# Substitutions in an antibody Fv against acylphosphatase

The target is acylphosphatase, a small enzyme that hydrolyses acyl phosphates. The site spans a helical face and neighbouring loops and strands.

Target sequence: MTTNNNGQAEERRAKTVRVLIKGRIQGVFYRNWTVENARELGMNGWVRNRRDGSVEALFSGDTQLVDRMVEKCRCGPNGASVTGVQVHPSSETAGDGFQKKPTL

Starting design: VH: QVQLVQSGAEVKKPGASVKVSCKASGYTRTSQRINWVRQAPGQGLEWMGWITLFNGTTDYAQKVQGRVTMTADTSTSTAYMDLRSLRSDDTAVYYCARLFFNDGGQLKSVWGQGTTVTVSS VL: DIVMTQTPLSLSVTPGQPASISCKSSQSLDDEDGDVDLYWYLQKPGQPPQLLIYEVSNRASGVPDRFSGSGSGTDFTLKISRVEAEDVGIYYCMQKDDDTWTFGQGTKVEIK

Backbone model:
């Protein structure tokens, strides 16, 4: 495995990202679609609507599978129109499993 | 394309057990749940429970709790529903079904062809 | 548990005329975010159920636009603007809560 002066290659084992998704994405089962796809990819974390119309998610898991999940979010379910996906590294601890959270 | 193919019809006596199979083909995602739904002659649809193929996790309807066991064989993508202590009112067509998003993001509902179970003395 | 009640249980319709089916839930199905897991299925004679409508009002792929769904809270409606011979069968509403499915009793639609 690879090591560098500033620590571990965390992205090659596991990573956690917080994602903000913008577009016409509420009212199209976007959260239901997210839960199903995240569970299939072995993600831990959550998804929620935000009152400003965006969708926010936390994805934690294998680095390659997290990247794949983020790419899926750019399309979403039929009827979604995604205009932006912002990805931020996160140190938040995800619990077991993947679920919806209340709107914030 | 996803298909669910079920085992053939069964005739049983009261007190016996029946095991119905449901083989999933076409689509390889295993995190999806297989739901079991039955329909007595001339009656409506009654949900019995689900099983997740990949890890065998289940949830059963209260009405059949204690008499039903759902299992899965991930190597063959086959779900099983075992109903014990059969009664005449268990006579029904038994369906397996999935409700899922395909790769194109479209919501799909796929049902097996049904398995007729007749319980008579 | 939630109970889903359909009315009428049977409906005989002249071809080309509209049909309307009511589905009432024992508890509000409204999600705080406006997502409502309310579905309509059609079971044609001799066939398994097929999906018509999801999330109250969205037509599933391939479903003709003469089918429409509406409603909120505890009251939901499926309308067929002009009934055709191929629409004969039993219609079920279904709600999904925590992955548990609950069906209404069914409404049989016939052509007279």
């Amino acid at each position: 495995m690879t090591t560098n002066n500033n620590g571990q290659a965390e992205e090659r084992r596991a990573k956690t990202v917080r994602v903000l998704i913008k577009g016409r994405i509420q009212g199209v089962f976007y959260r239901n679609w997210t839960v199903e796809n995240a569970r299939e990819l072995g993600m831990n974390g959550w998804v929620r609507n935000r009152r400003d119309g965006s969708v926010e998610a936390l994805f934690s898991g294998d680095t390659q599978l997290v990247d794949r999940m983020v790419e899926k979010c750019r399309c979403g379910p039929n009827g979604a129109s995604v205009t932006g996906v912002q990805v931020h590294p996160s140190s938040e601890t995800a619990g077991d499993g993947f679920q919806k959270k209340p709107t914030l | 394309q996803v298909q669910l193919v079920q085992s053939g019809a069964e005739v049983k006596k009261p007190g016996a057990s029946v095991k119905v199979s449901c083989k999933a083909s076409g689509y390889t995602r295993t995190s999806q749940r297989i739901n079991w739904v039955r329909q007595a002659p001339g009656q409506g649809l009654e949900w019995m429970g689900w099983i997740t193929l990949f890890n065998g996790t289940t949830d059963y309807a209260q009405k059949v709790q204690g008499r039903v066991t759902m299992t899965a064989d991930t190597s063959t993508s086959t779900a099983y529903m075992d109903l014990r202590s059969l009664r005449s009112d268990d006579t029904a067509v038994y369906y397996c079904a999935r409700l899922f998003f395909n790769d194109g993001g479209q919501l799909k509902s796929v049902w097996g062809q049904g398995t007729t179970v007749t319980v008579s003395s | 548990d939630i109970v889903m009640t359909q009315t009428p249980l049977s409906l005989s319709v002249t071809p080309g005329q509209p049909a309307s089916i009511s589905c009432k839930s024992s508890q509000s199905l409204d999600d705080e975010d406006g997502d409502v897991d309310l579905y309509w299925y059609l079971q044609k004679p001799g066939q398994p159920p097929q999906l018509l409508i999801y999330e109250v009002s969205n037509r599933a792929s391939g479903v003709p636009d003469r089918f429409s769904g509406s409603g909120s809270g505890t009251d939901f409606t499926l309308k067929i603007s002009r009934v055709e011979a191929e629409d004969v069968g039993i219609y079920y509403c279904m709600q999904k809560d925590d992955d548990t499915w609950t069906f209404g009793q069914g409404t049989k639609v016939e052509i007279k």

Numbering is sequential along each chain. All structures and binding effects here are predictions from computer-built interfaces, not measurements.

## Trial 1: heavy-chain R29Y

How would this substitution change the predicted interaction?

Result: It would weaken it. In CDR-H1, the arginine hydrogen-bonds to target N37 and rests against E40, despite the target's like-charged K72 nearby. The tyrosine variant cannot be placed reliably, leaving the cause uncertain.

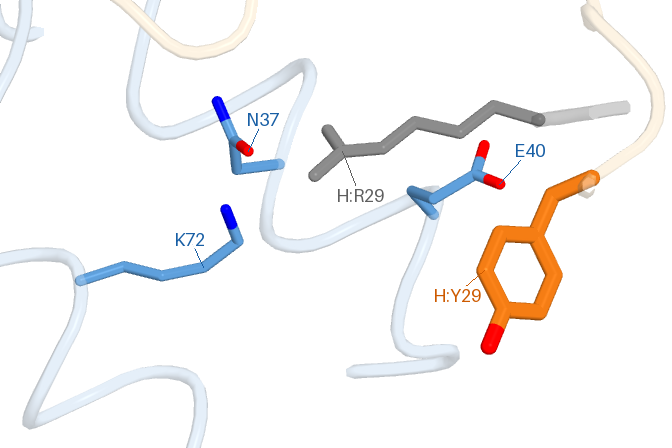
Heavy-chain R29Y is overlaid on the earlier pose, old side chain gray, new orange, and target N37, E40 and K72 blue. The close-ups each come from a single predicted structure, whose polar contacts are dashed; the text follows the consensus of the predictions, so the two can differ.

## Trial 2: heavy-chain S31K, light-chain D37H and Y39M

If we make these substitutions, do we lose predicted affinity?

Result: Yes, it falls. The serine hydrogen-bonds to target E40 and the aspartate to target N32, while the tyrosine has no stable partner. Larger replacements may disrupt those bonds, but no dependable structure shows which is responsible.

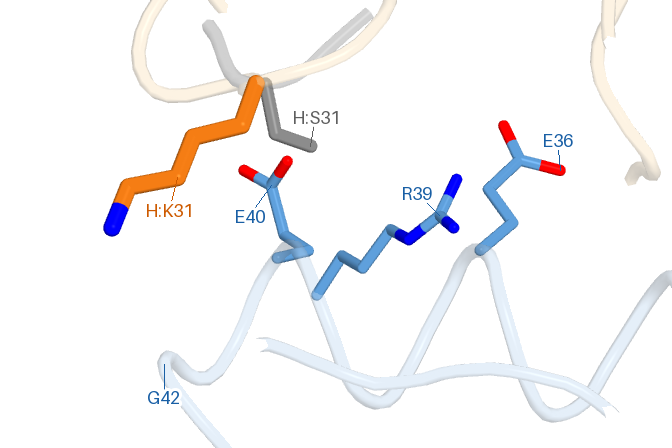
Heavy-chain S31K is overlaid on the earlier pose near target R39 and E40.

## Trial 3: light-chain Y54W

In which direction does this push modelled binding?

Result: Downward. This framework tyrosine lies against target F29. Tryptophan may be too bulky here, though its placement is uncertain.

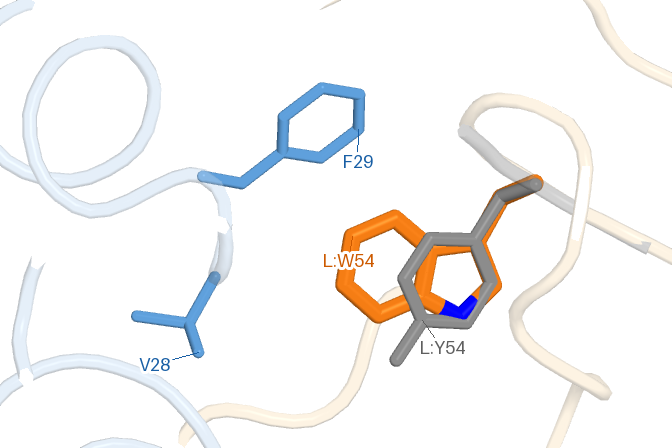
Light-chain Y54W is overlaid on the earlier pose near target V28 and F29.

## Trial 4: heavy-chain T30R and F101V, light-chain E55I

Is predicted binding better, worse or the same as in the best design so far?

Result: Worse. The threonine hydrogen-bonds with target E40, the glutamate touches target F29, and the CDR-H3 phenylalanine nestles among target F29, N32, W33, E36 and P77. Valine probably cannot fill that space, but the variant's arrangement is unresolved and no substitution is isolated.

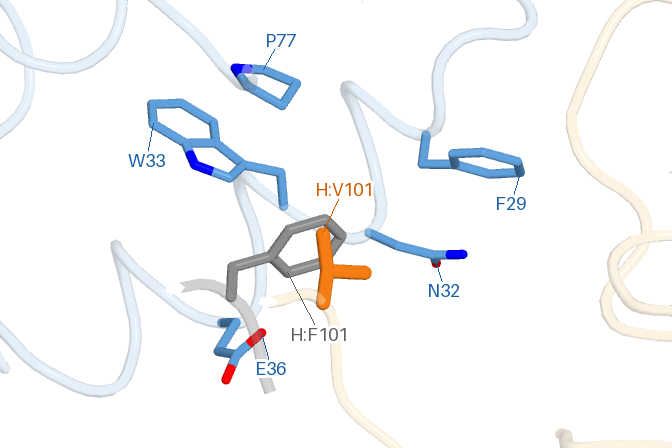
Heavy-chain F101V appears with target F29, W33 and P77.

## Trial 5: light-chain D35W

In the model, does this tighten or loosen the complex?

Result: It loosens it. The CDR-L1 aspartate forms a salt bridge with target R31. Tryptophan cannot supply that charge, a plausible cause, although no reliable pose emerges.

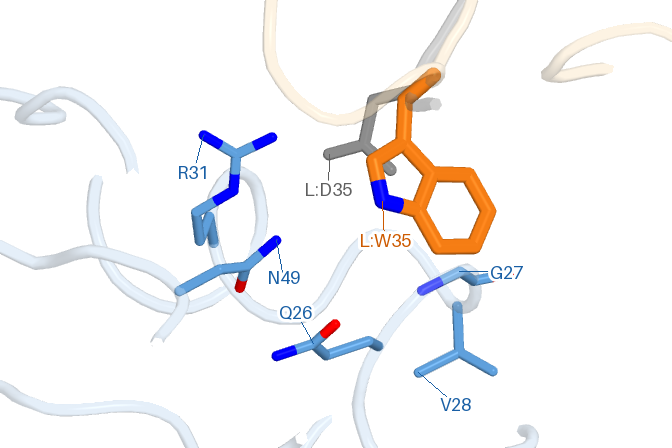
Light-chain D35W is overlaid on the earlier pose near target G27 and R31.

## Trial 6: heavy-chain F101S

How would this change the computed interaction?

Result: It would weaken it. Small, polar serine probably gives up the ring's broad packing around target W33, though the variant's position remains unsettled. The start is still the best design so far.

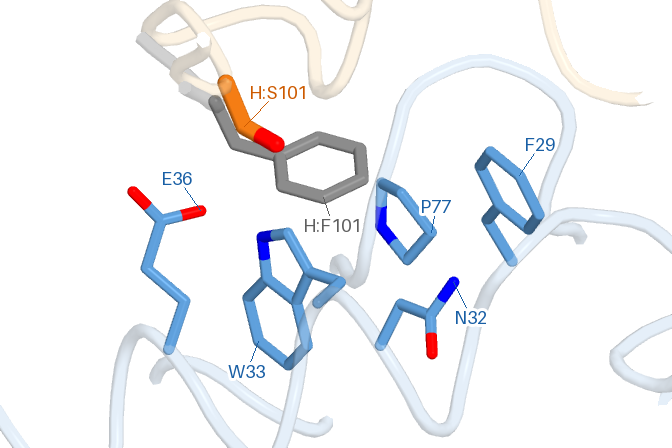
Heavy-chain F101S is overlaid on the earlier pose near target N32, W33 and E36.

## Trial 7: heavy-chain F101Y

Does this substitution cost predicted affinity?

Result: No, we gain it, and tyrosine is carried forward. The ring stays against target N32, W33 and E36 but leaves F29 and P77. Elsewhere, light-chain E32 gains hydrogen bonds to target T103, and light-chain D35 replaces light-chain Y54 against target F29. A hydroxyl-bearing ring may better suit this partly polar helix.

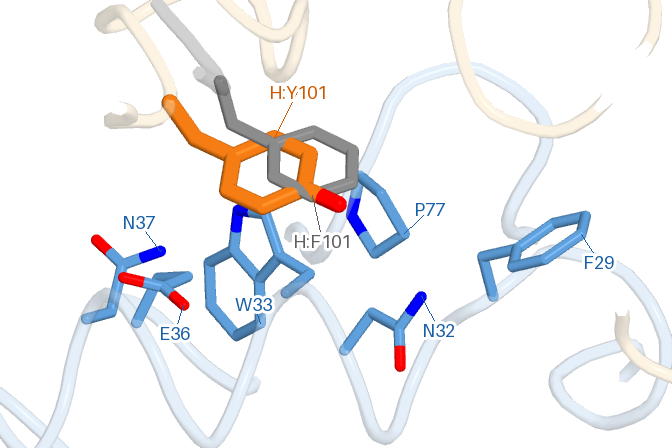
Heavy-chain F101Y appears with target N32, W33 and E36.

## Trial 8: heavy-chain N55K

Which way does this push predicted binding?

Result: Upward, and lysine is kept. The CDR-H2 asparagine has no lasting contact, whereas the longer, positive lysine forms a salt bridge with target D96, the likely source of the gain. Heavy-chain Q106 also settles against target N78, while heavy-chain S31 loses a hydrogen bond to the backbone of target R39.

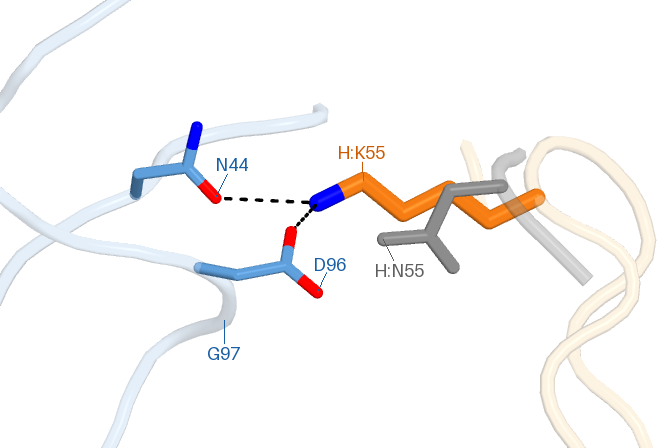
Heavy-chain N55K appears with target N44 and D96.

## Trial 9: light-chain D31G

Is this variant expected to bind better than, worse than or the same as the best design so far?

Result: Worse. Glycine removes a salt bridge to target R31. Light-chain D35 gains one with target K100, and light-chain E32 presses against target T103, but these apparently do not compensate.

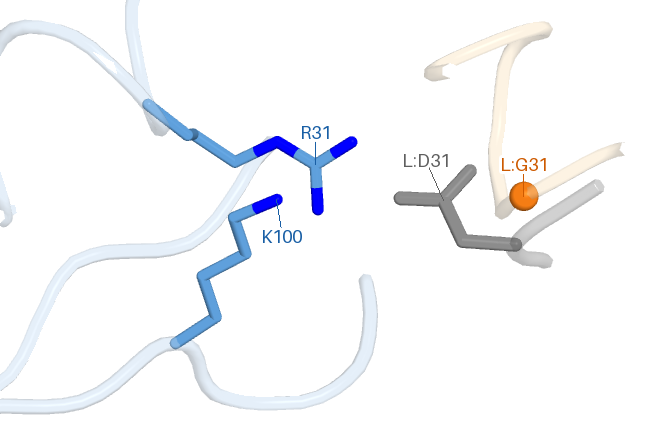
Light-chain D31G appears with target R31 and K100.

## Trial 10: heavy-chain T30R

Does this tighten or loosen the modelled complex?

Result: It loosens it. Threonine sits against target E40 and L41 and hydrogen-bonds to the former's backbone. Arginine instead touches target L65 and approaches target R12. Lost bonding and charge repulsion may both contribute.

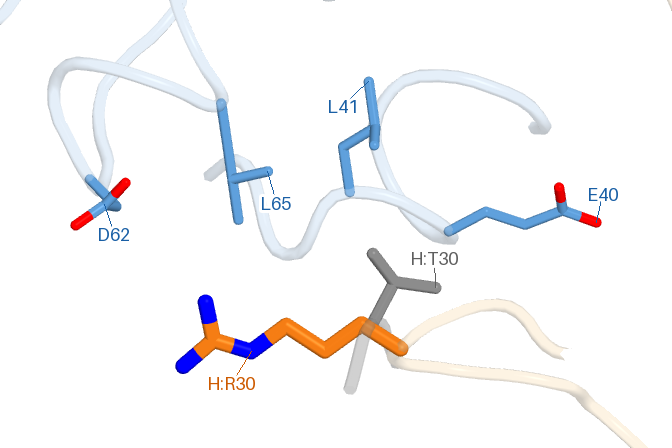
Heavy-chain T30R appears with target E40, L41 and L65.

## Trial 11: heavy-chain R33Y, light-chain D33K and D35E

How would these substitutions change the predicted interaction?

Result: They would weaken it. Tyrosine removes a like charge near target R39. Glutamate retains the salt bridge to target R31 and adds hydrogen bonds to the target backbone at G27, V28 and F29. Lysine, however, trades a salt bridge with target R31 and hydrogen bonds with target N49 and T103 for contact with target Q26. That charge reversal is the likeliest cause, though it is not tested alone.

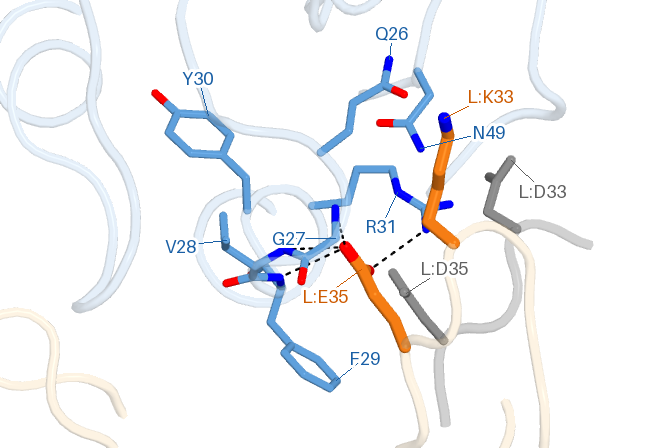
Light-chain D35E and D33K appear with target Q26, G27, R31 and N49.

## Trial 12: heavy-chain L99I and F100V, light-chain D33Y

If we make these substitutions, do we lose computed affinity?

Result: Yes, it drops. Both heavy-chain positions only graze the target, before and after. Tyrosine lies against target N49 and T103 without the aspartate's hydrogen bonds or its salt bridge to target R31. Those losses may outweigh new hydrogen bonds from heavy-chain S31 and Q32.

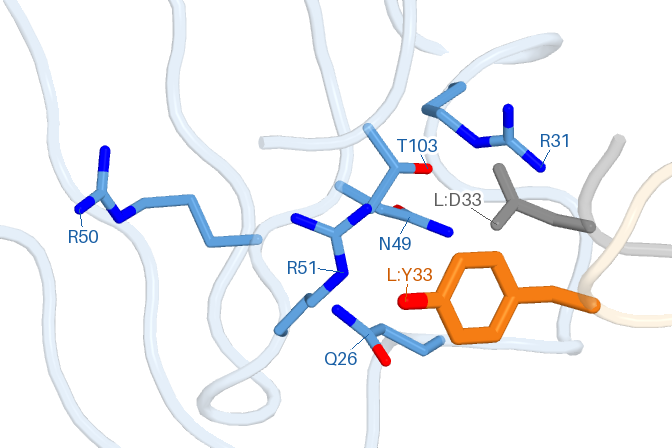
Light-chain D33Y appears with target R31, N49 and T103.

## Trial 13: heavy-chain S31G, K55Y and Y101F

In which direction do these push modelled binding?

Result: Sharply downward. Glycine loses a backbone hydrogen bond with target E40, and replacing lysine breaks the salt bridge to target D96. Phenylalanine regains target F29 and P77, while light-chain E32 loses a hydrogen bond to target T103. This trial cannot apportion the loss.

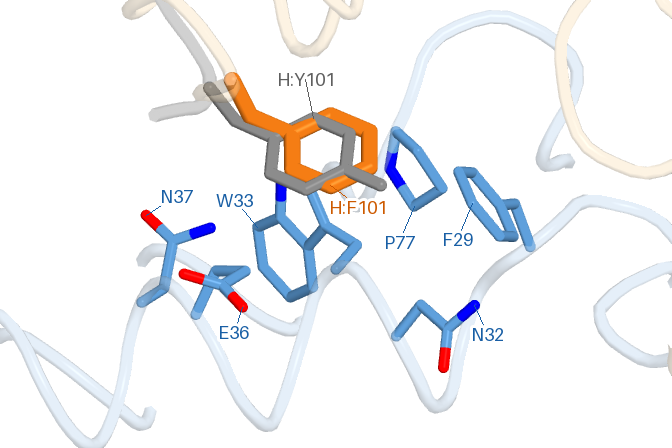
Heavy-chain Y101F appears with target F29, W33 and P77.

## Trial 14: light-chain K96G

Compared with the best design so far, is predicted binding better, worse or the same?

Result: Far worse. This CDR-L3 lysine forms a salt bridge with target E36, and the glycine variant has no trustworthy pose. The charge pair probably anchors the interface, though added loop flexibility could also matter.

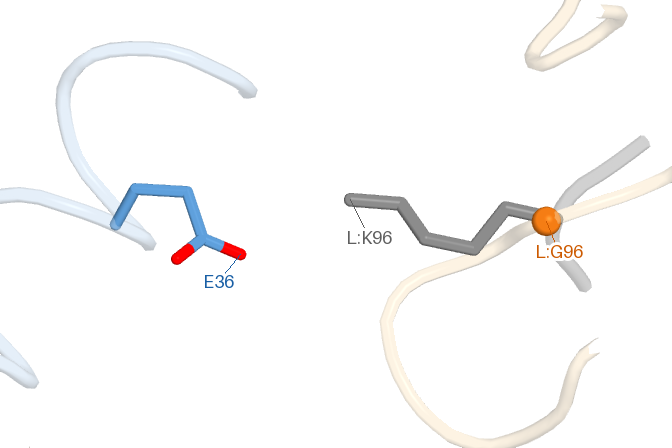
Light-chain K96G appears with target E36.

## Trial 15: heavy-chain K55Q, light-chain E55F and D99Q

In the model, do these tighten or loosen the complex?

Result: They loosen it greatly. The glutamines give up salt bridges to target D96 and R39, respectively, although a like charge near target E36 also goes. Phenylalanine touches target F29 and N32 but lacks glutamate's hydrogen bond to the latter, and light-chain D37 loses its own. Packing seems a poor exchange for these polar contacts.

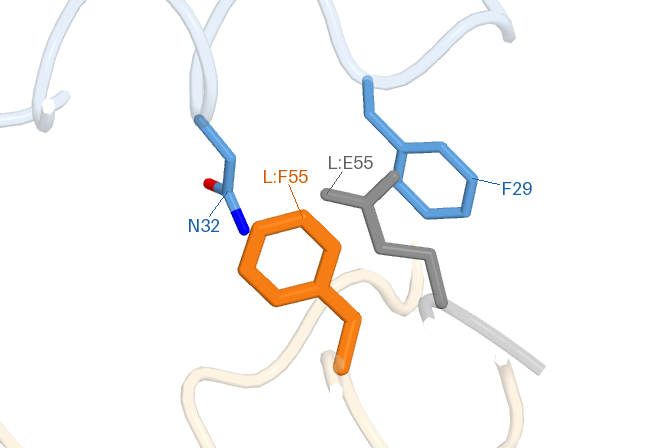
Light-chain E55F appears with target F29 and N32.

## Trial 16: heavy-chain Y101F

How would this substitution alone change the predicted interaction?

Result: It would weaken it greatly. Both rings contact target N32, W33 and E36, but light-chain E32 loses its hydrogen bonds to target T103. The hydroxyl may help set the binder's orientation; local contacts do not explain so large a drop.

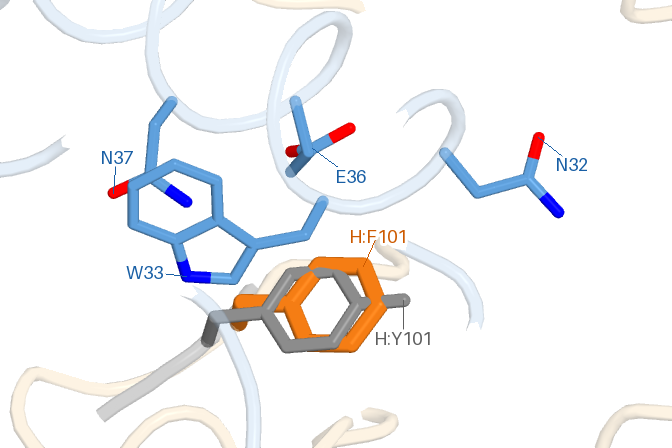
Heavy-chain Y101F appears with target N32, W33 and E36.

## Trial 17: heavy-chain R29F and S31G, light-chain D35E

Do these substitutions cost predicted affinity?

Result: No, we gain it, and all are kept. The arginine, by now only brushing target D62, gives way to a ring resting on target E40 and L41. Glycine loses the backbone bond with target E40. Glutamate retains the salt bridge to target R31 and, presumably through its extra reach, hydrogen-bonds to the target backbone at G27 and F29. Credit belongs to the combination, as S31G and D35E also occur in losing variants.

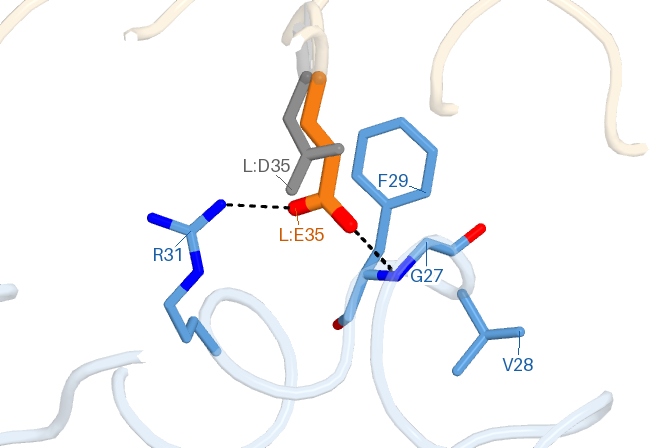
Light-chain D35E appears with target G27, F29 and R31.

## Trial 18: heavy-chain R98P and G105Y, light-chain D33I

Which way do these push computed binding?

Result: Steeply downward. The arginine only skims target E40, but proline may distort CDR-H3, and tyrosine may disturb the glycine's backbone bond with target N78. Isoleucine cannot reproduce the aspartate's polar contacts with target R31, N49 and T103. Without a reliable structure, these remain inferences.

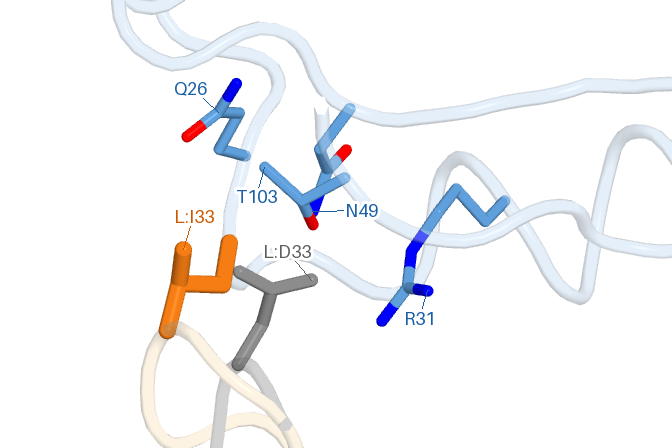
Light-chain D33I appears with target R31, N49 and T103.

## The final design

The overall best comes from trial 17 and is predicted to bind far better than the start. It carries heavy-chain R29F, S31G, N55K and F101Y, plus light-chain D35E.

Final design: VH: QVQLVQSGAEVKKPGASVKVSCKASGYTFTGQRINWVRQAPGQGLEWMGWITLFKGTTDYAQKVQGRVTMTADTSTSTAYMDLRSLRSDDTAVYYCARLFYNDGGQLKSVWGQGTTVTVSS VL: DIVMTQTPLSLSVTPGQPASISCKSSQSLDDEDGEVDLYWYLQKPGQPPQLLIYEVSNRASGVPDRFSGSGSGTDFTLKISRVEAEDVGIYYCMQKDDDTWTFGQGTKVEIK

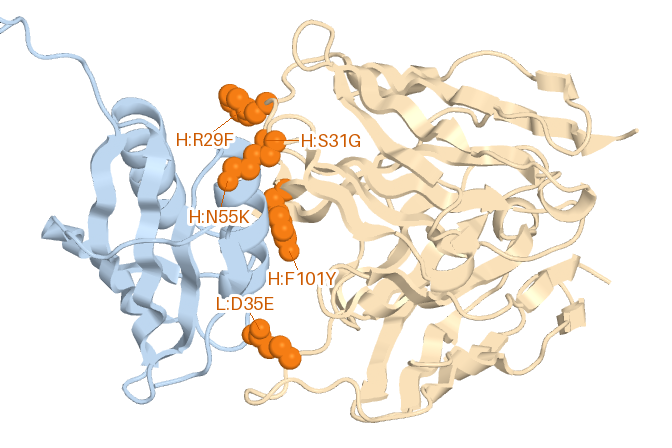
The final complex shows the target in pale blue, the binder in pale orange and side chains that differ from the start as orange spheres.

## What this target wants

On the heavy chain, the predictions favor tyrosine at 101 against the target helix and lysine at 55 opposite target D96, each supported by a single substitution. Phenylalanine at 29 is favored only as part of a combination.

On the light chain, they favor acidic side chains at 31, 33 and 35 around target R31, with glutamate at 35 also reaching the target backbone, and lysine at 96 opposite target E36. Light-chain E32, D37, E55 and D99 add polar contacts whose individual worth is untested.

The predictions argue against removing or reversing these paired charges, shrinking heavy-chain Y101 or dropping its hydroxyl, and placing arginine at heavy-chain 30 or tryptophan at light-chain 54.